Mutating a minibinder against a Parabacteroides Lin1244/Lin1753-like protein

The starting design is a 94-residue minibinder that rests mainly its fourth helix and the preceding loop against a largely helical face of the target, a Lin1244/Lin1753-like N-terminal domain-containing protein from Parabacteroides. All structures and binding effects here are model predictions, and experiments might show something different.

Target sequence: MSYKENYQRMIRRNKATGYAIYDCLLKAYRKHAESMDVSGITDRDISRISEMLLVSERWIRHILCKYHLFFVITDQYYPEEEWKDEETEV

Starting binder: SKLKSFKKNQSKMEDEENYEEIIEFLEEFLTEEEVEEIEEEIEDFFELVKEDEEDYEDDDDDDDDDDGYFTDKDKLDFMLVLGFLTLSEIEERQ

Computed backbone of the complex, before any changes:
């Protein structure tokens, strides 16, 4: 299944909450890249997003693990591909 | 903080199905231009994701496909989420 199809499936099942989680995960990853930190998304990032969105860490891990949108290296999550709507993201 | 105020009032807005009430709520926290950008993004997003389901149905009007449809309520929920994320980004820059 393509990355786009996986993203659409995640959105269909999780609706606005899934969108918010995914957006925050990508922002966390981008901040690591901007700071010359080569790390992926960490458990600390997951806890921070959980507190910000008031969503369980279990839900965030569901988004990370169930839709093939991220892969794992050494306990950290990396996006398979940044999903963009062709330049309409904010 | 504005973000906590937004989240507190967001639960009241989740019962709201009136589009104009949602717009008025968003404008308490965001500029009119920011809200218009959210409306455009949501419109484009749902056109992309829902294009097959918004086609003229060849089925009954009561066809209830759980797997891919978005209701008017879902649209309003997305507006609230985009408002929250936009406000969060603005406050982070301050």
């Amino acid at each position: 299944m393509s990355y786009k199809e996986n993203y659409q499936r995640m959105i269909r099942r999780n609706k606005a909450t899934g969108y918010a989680i995914y957006d925050c995960l990508l922002k966390a990853y981008r901040k690591h890249a901007e700071s010359m930190d080569v790390s992926g998304i960490t458990d600390r990032d997951i806890s921070r997003i959980s507190e910000m969105l008031l969503v369980s860490e279990r839900w965030i891990r569901h988004i990370l693990c169930k839709y093939h949108l991220f892969f794992v290296i050494t306990d950290q999550y990396y996006p398979e591909e940044e999903w963009k709507d062709e330049e309409t993201e904010v | 903080s504005k973000l906590k105020s937004f989240k507190k009032n967001q639960s009241k807005m989740e019962d709201e199905e009136n589009y104009e009430e949602i717009i008025e709520f968003l404008e308490e926290f965001l500029t009119e231009e920011e809200v218009e950008e959210i409306e455009e993004e949501i419109e484009d997003f749902f056109e992309l994701v829902k294009e097959d389901e918004e086609d003229y149905e060849d089925d009954d009007d009561d066809d209830d496909d759980d797997d891919g449809y978005f209701t008017d309520k879902d649209k309003l929920d997305f507006m609230l989420v985009l408002g929250f994320l936009t406000l969060s980004e603005i406050e982070e820059r301050q």

The binder's Phe70, Phe78, Val81, Leu82 and Leu85 cover a target stretch from Ile11 to Asp23. Binder Lys7 and Phe84 meet the target around Leu53, while binder Asp74, Glu89 and Glu92 pair with target lysines. Each variant is built on the working design, meaning the best so far, and all mutations are in the binder.

First comes glutamate 41 to lysine, in helix 3, where the glutamate lies against target Val90. Predicted binding is preserved, and the starting design stays. The lysine finds no lasting partner, though binder Asp52 gains a hydrogen bond to target Gln8.

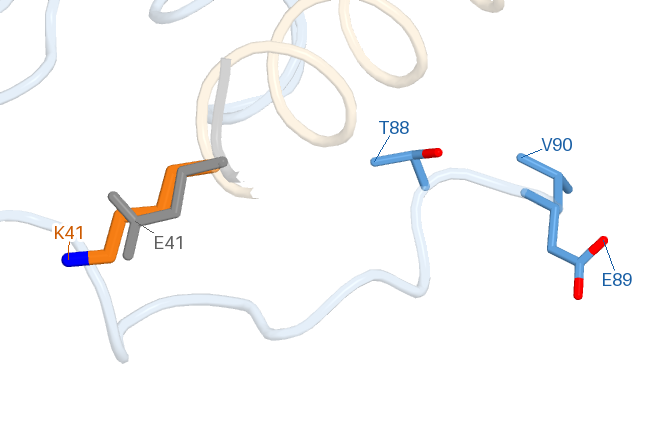
Glutamate 41 to lysine near target Thr88, Glu89 and Val90, with the old side chain gray, the new one orange and target residues blue. Throughout, dashed lines are the polar contacts of just the one model drawn; a bond that most other predictions lack is treated as absent in the text.

Phenylalanine 45 to tyrosine changes a helix 3 residue that touches target Ile11. The computed affinity trails that of the working design. The tyrosine leaves Ile11 for target Tyr7 and Tyr19, hydrogen bonding to the latter. Perhaps that bond does not repay the cost of burying a hydroxyl.

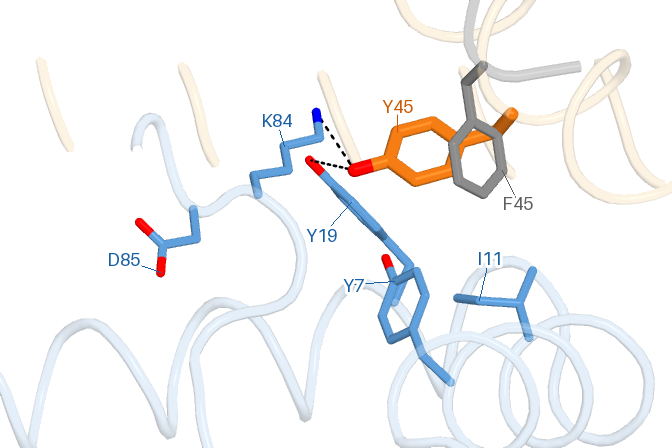
Phenylalanine 45 to tyrosine, with target Tyr7, Ile11 and Tyr19.

The next variant combines phenylalanine 45 to isoleucine, leucine 48 to phenylalanine and valine 81 to methionine. Phe45 touches target Ile11, Leu48 in the same helix grazes target Lys4, Gln8 and Trp83, and Val81 in helix 4 covers target Ala16 and Ala20. Predicted affinity stands above that of the working design, so all three are carried forward. Ile45 meets target Tyr19, and Met81 keeps both alanines. Phe48 spreads over target Lys4, Tyr7 and Gln8, with a backbone hydrogen bond to Gln8. Fuller packing is a plausible explanation, but no single mutation can take the credit.

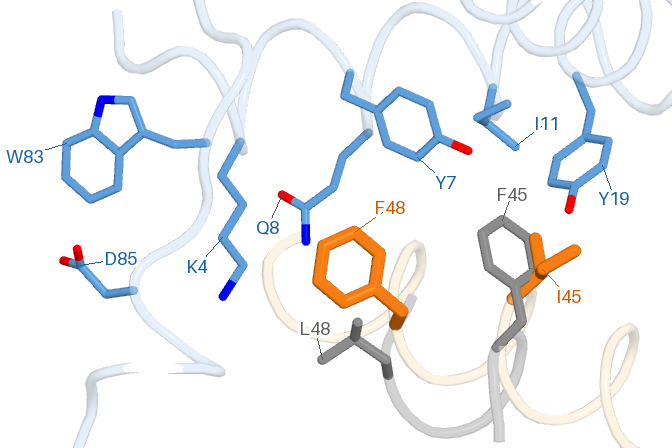
Leucine 48 to phenylalanine and phenylalanine 45 to isoleucine, with target Lys4, Tyr7, Gln8, Ile11 and Tyr19.

Glutamate 51 to aspartate and glutamate 53 to methionine, both in helix 3, come with leucine 85 to alanine in helix 4. Glu51 forms a salt bridge with target Lys4, Glu53 brushes target Arg12, and Leu85 covers target Tyr19, Ala20 and Asp23. The modelled interaction is severely undermined. Asp51 loses the bridge, Met53 has no stable contact, and Ala85 only skims Asp23. The shortened side chains at 51 and 85 probably both contribute.

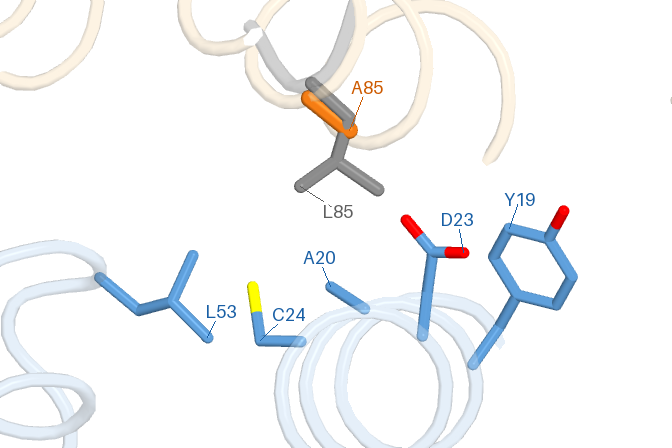
Leucine 85 to alanine, with target Tyr19, Ala20 and Asp23.

Valine 49 to tryptophan, glycine 68 to isoleucine and glutamate 89 to tryptophan all add bulk. Val49 in helix 3 touches target Ile11 and Arg12, hydrogen bonding to Arg12 through its backbone. Gly68 in the loop is just within reach of that arginine, and Glu89 in helix 4 grazes target Lys27. This variant is predicted to bind worse. Trp89 leans on Lys27 and Ile68 adds little, while Trp49 retains only the packing against Arg12. Binder Phe48 and Glu51 also lose their polar links, suggesting that helix 3 sits less snugly.

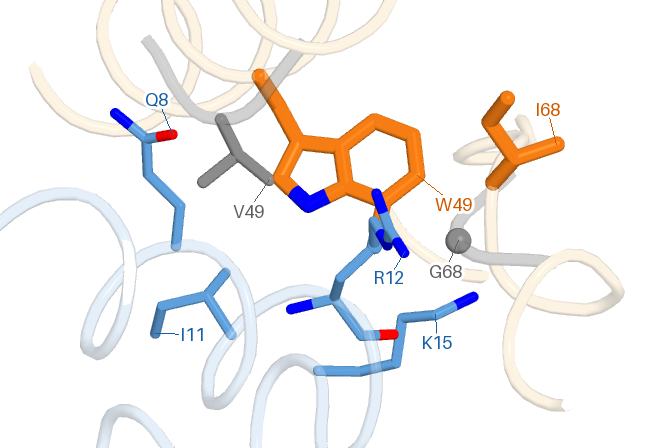
Valine 49 to tryptophan and glycine 68 to isoleucine, with target Ile11 and Arg12.

Aspartate 59 to phenylalanine is tried with aspartate 74 to glutamate and glutamate 89 to aspartate. Asp59 is a loop residue with no regular partner, Asp74 in helix 4 lies against target Lys15, and Glu89 grazes target Lys27. The complex is expected to form far less readily. No reliable binding arrangement emerges, so contacts cannot tell us which mutation matters.

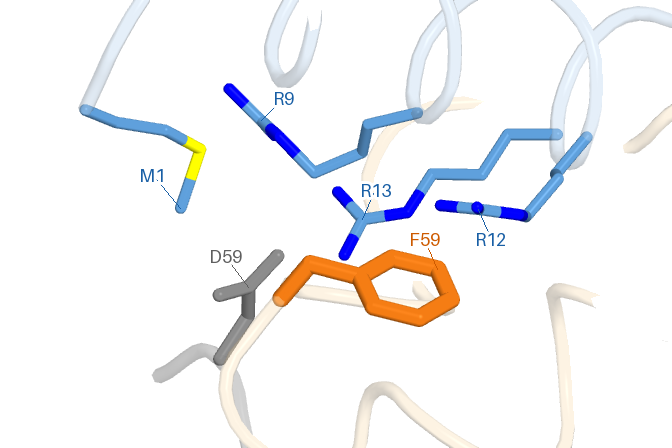
Aspartate 59 to phenylalanine, overlaid on the earlier design's pose, near target Arg9, Arg12 and Arg13.

Methionine 81 to alanine trims the side chain covering target Ala16 and Ala20. Predicted binding is drastically impaired, and the binder can no longer be placed with confidence. Those alanines offer only methyl groups, so the binder presumably has to supply the bulk that fills this space.

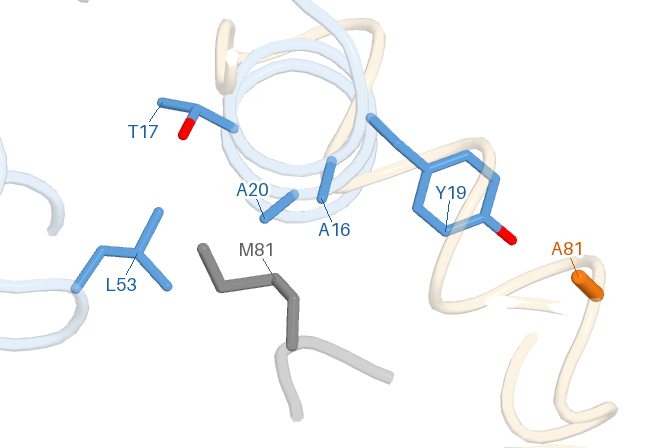
Methionine 81 to alanine, overlaid on the earlier design's pose, with target Ala16 and Ala20.

Phenylalanine 84 to leucine alters the helix 4 residue resting on target Met52 and Leu53. The computed affinity exceeds that of the working design, and the leucine is kept. It still touches Leu53, though the Met52 contact drops out here. Added contact does not explain the gain, but a smaller aliphatic group may fit more comfortably.

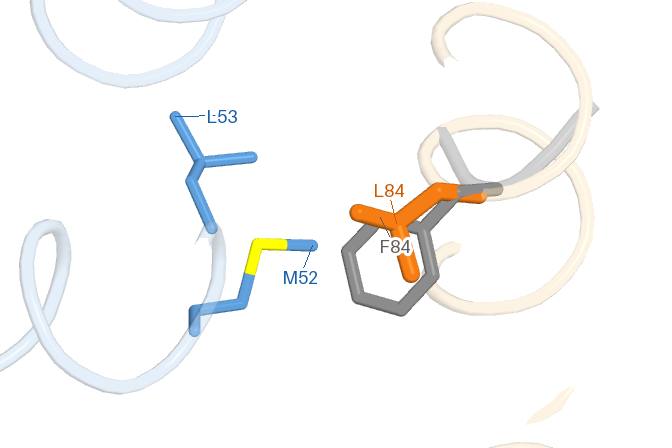
Phenylalanine 84 to leucine, with target Met52 and Leu53.

Methionine 79 to leucine affects a helix 4 position with no sustained target contact. Predicted affinity stands about level with that of the working design, which is retained. Leucine makes no contact either, as one might expect of a conservative swap away from the interface.

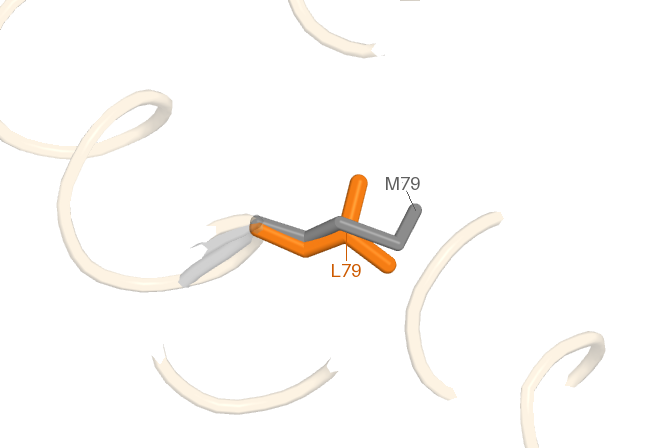
Methionine 79 to leucine, with no target residue near enough to draw.

Glycine 68 to leucine adds a side chain where the loop brushes target Arg12. The modelled interaction is essentially undisturbed, and the glycine stays. Leucine also only brushes Arg12, so it probably buries little surface. Meanwhile target Lys27 trades binder Glu89 for Glu92 as its salt bridge partner.

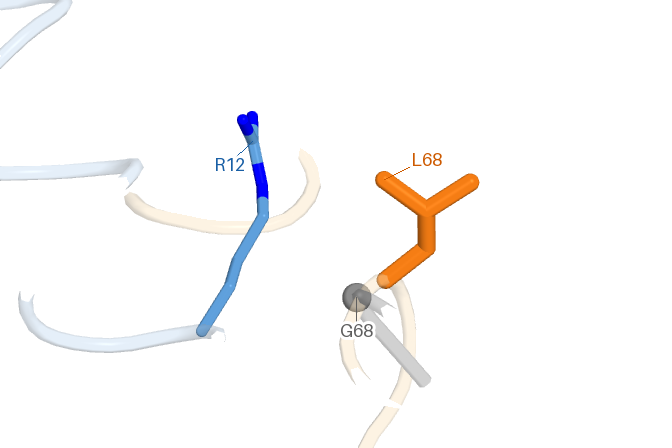
Glycine 68 to leucine beside target Arg12.

Lysine 7 to aspartate, glutamate 53 to aspartate and glutamate 89 to aspartate are made together. Lys7, in helix 1, hydrogen bonds to the backbone of target Glu51 and Met52 and touches Met52 and Leu54. The glutamates currently form salt bridges with target Arg12 and Lys27, respectively. This variant is predicted to bind far worse, with no trustworthy placement. Aspartate cannot donate hydrogen bonds to backbone carbonyls as lysine does, although shortening the other two side chains could matter too.

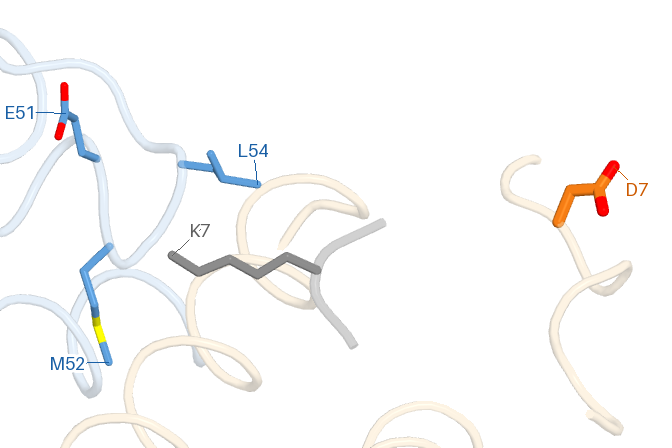
Lysine 7 to aspartate, overlaid on the earlier design's pose, with target Glu51, Met52 and Leu54.

Glutamate 41 to lysine returns, now in a background where the glutamate hydrogen bonds to target Tyr19. The complex is expected to form more readily, and the mutation joins the working design. Lys41 lies against target Val90 and hydrogen bonds to its backbone, while binder Ile45 and Phe48 also gain contact with Val90. The same mutation made little difference earlier, so its value seems to depend on the intervening changes, perhaps those at 45 and 48.

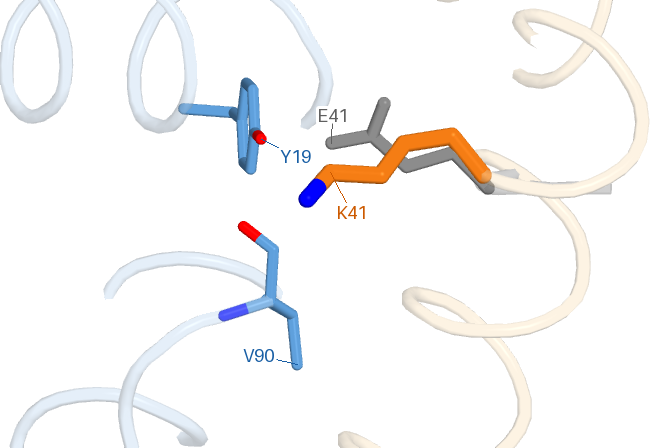
Glutamate 41 to lysine, with target Tyr19 and Val90.

Isoleucine 45 to tryptophan enlarges a residue touching target Tyr19 and Val90. Predicted binding is severely impaired. The tryptophan reaches target Ile11 and Tyr19, but both it and binder Lys41 lose their packing on Val90. The large ring may crowd out the end of the target chain.

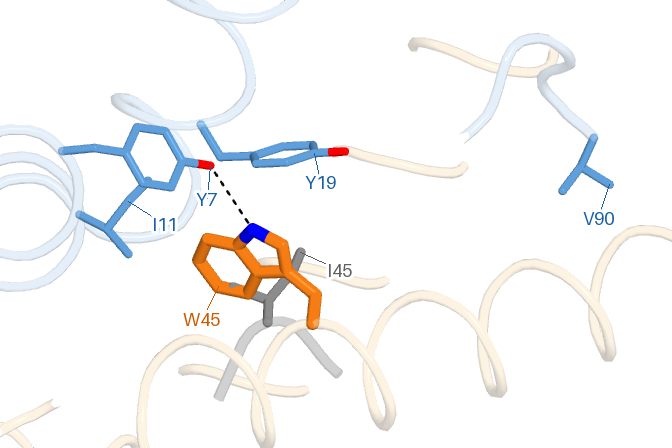
Isoleucine 45 to tryptophan, with target Ile11, Tyr19 and Val90.

Phenylalanine 78 to histidine changes the helix 4 ring covering target Lys15, Ala16 and Tyr19. The computed affinity falls far short of the working design's. Histidine keeps Lys15 and Ala16, even hydrogen bonding to the Ala16 backbone, but loses Tyr19. Binder contacts with target Val90 and Met52 also fall away. A smaller, polar ring apparently cannot replace this central hydrophobic packing.

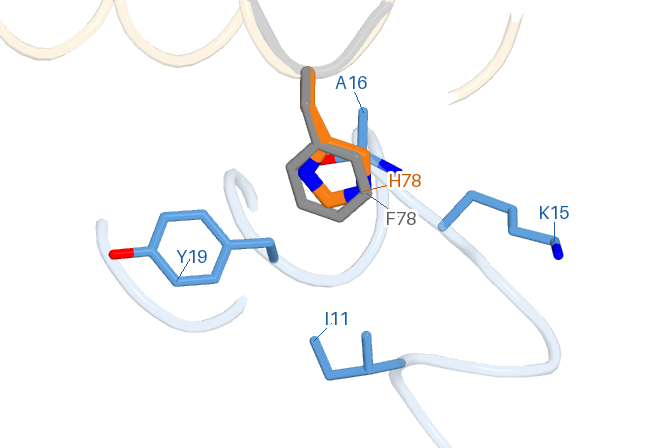
Phenylalanine 78 to histidine, with target Lys15, Ala16 and Tyr19.

Lysine 7 to isoleucine comes with isoleucine 45 to leucine and leucine 82 to valine. Lys7 bonds to the backbone of target Glu51 and Met52 and touches Leu54. Ile45 touches target Tyr19 and Val90, and Leu82 in helix 4 also meets Tyr19. Predicted affinity stands far below that of the working design. Ile7 keeps only Leu54, Leu45 and Val82 hold only Tyr19, and binder Leu84 loses its contacts. The missing hydrogen bonds and the looser hold on Val90 are both plausible causes.

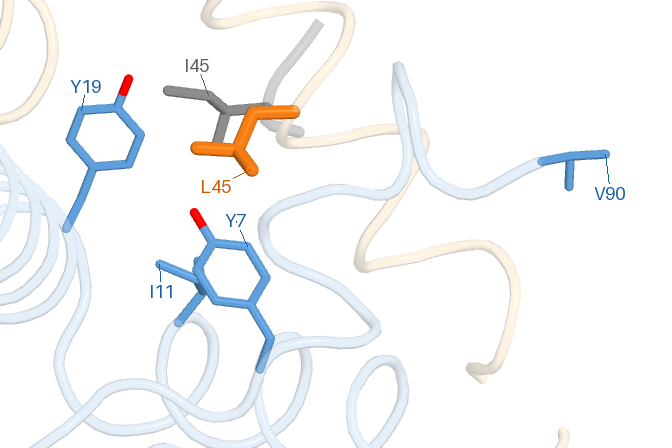
Isoleucine 45 to leucine, with target Tyr19 and Val90.

Another variant combines lysine 7 to glutamate, aspartate 74 to glutamine and leucine 84 to glutamine. Lys7 holds the target backbone as before, Asp74 forms a salt bridge with target Lys15, and Leu84 now touches both target Met52 and Leu53. The modelled interaction is heavily undermined. Glu7 disengages, Gln74 touches Lys15 without the charge pairing, and Gln84 hardly meets its hydrophobic neighbors. Packing on target Val90 goes too, and any of these losses could contribute.

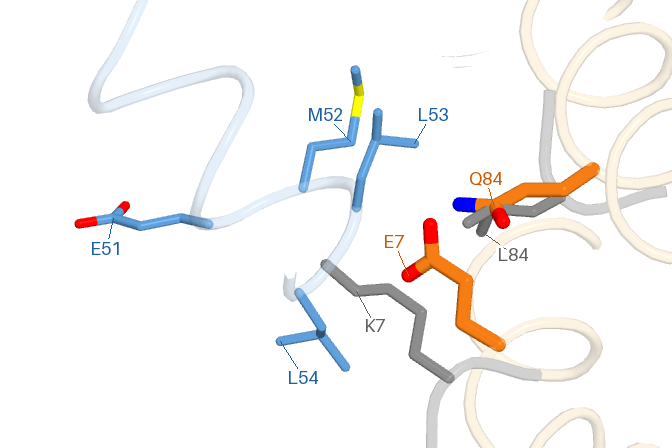
Lysine 7 to glutamate and leucine 84 to glutamine, with target Glu51, Met52, Leu53 and Leu54.

Phenylalanine 48 to glycine is tried with leucine 85 to glutamine and glutamate 92 to tryptophan. Phe48 by now touches target Lys4, Tyr7, Gln8, Glu87, Thr88 and Val90. Leu85 covers target Tyr19, Ala20 and Asp23, and Glu92 in helix 4 pairs with target Lys27 and Lys31. This variant is predicted to bind far worse. The binder shifts, with Gly48 keeping only its backbone bond to Gln8. Gln85 hydrogen bonds to Asp23 and touches target Cys24, and Trp92 moves to target Arg48 and Met52. These new contacts apparently cannot replace the lost packing and salt bridges.

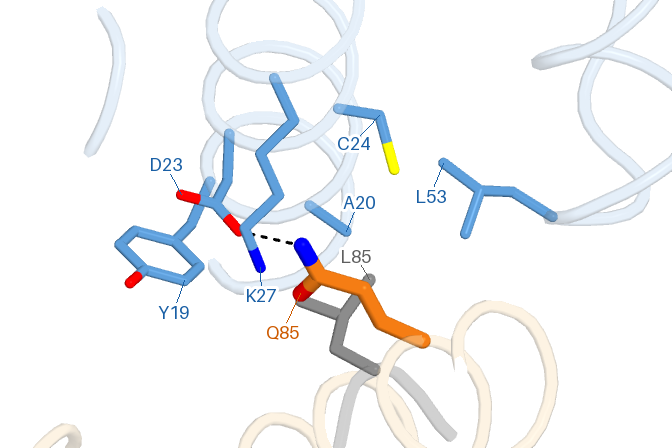
Leucine 85 to glutamine, with target Tyr19, Ala20, Asp23 and Cys24.

Lysine 7 to glutamine, phenylalanine 48 to leucine and methionine 81 to phenylalanine are made together. They replace the lysine holding the backbone of target Glu51 and Met52, the ring spanning target Tyr7 and Val90, and the cover over target Ala16 and Ala20. The complex is expected to form less readily. Gln7 keeps only the Met52 bond, Leu48 packs against Tyr7 alone while retaining its backbone bond, and Phe81 still covers both alanines. Reduced contact at 7 and 48 is the likeliest explanation, though neither is isolated.

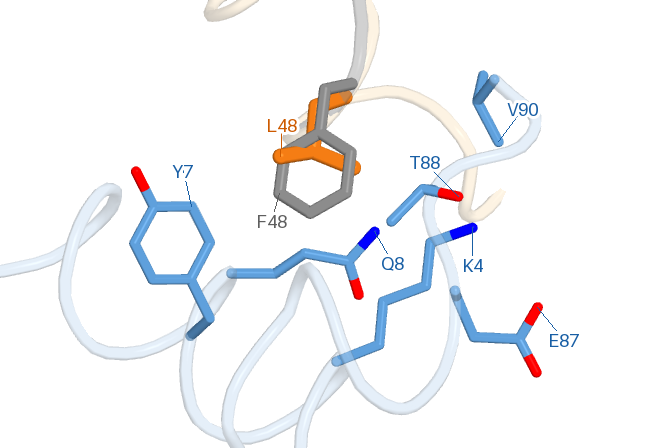
Phenylalanine 48 to leucine, with target Lys4, Tyr7, Gln8 and Val90.

The best design overall carries glutamate 41 to lysine, phenylalanine 45 to isoleucine, leucine 48 to phenylalanine, valine 81 to methionine and phenylalanine 84 to leucine. It is predicted to bind far better than the start, with a confidently modelled interface.

Final binder: SKLKSFKKNQSKMEDEENYEEIIEFLEEFLTEEEVEEIEEKIEDIFEFVKEDEEDYEDDDDDDDDDDGYFTDKDKLDFMLMLGLLTLSEIEERQ

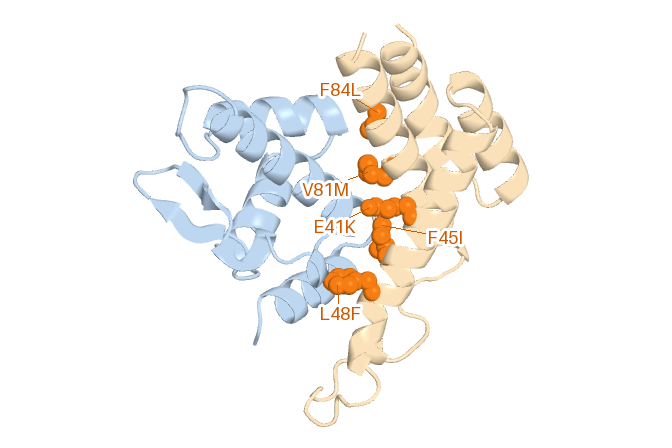
The whole final complex, with the target pale blue, the binder pale orange and side chains that differ from the start as orange spheres.

The predictions favor a well-filled hydrophobic center over target Ala16, Tyr19 and Ala20, supplied by binder Phe78, Met81, Leu82 and Leu85, with leucine at 84 against target Leu53. In helix 3 they favor a compact isoleucine at 45, a phenylalanine at 48 reaching both ends of the target chain and, in that setting, a lysine at 41 holding target Val90.

Around this center, the favored design keeps binder Lys7 donating hydrogen bonds to the target backbone, and binder Glu51, Asp74 and Glu92 facing target lysines, although these were only changed in combinations. Positions 68 and 79 tolerate leucine without predicted benefit. The predictions argue against tyrosine or tryptophan at 45, histidine at 78, alanine at 81 and, more generally, trading hydrophobic packing for a new hydrogen bond.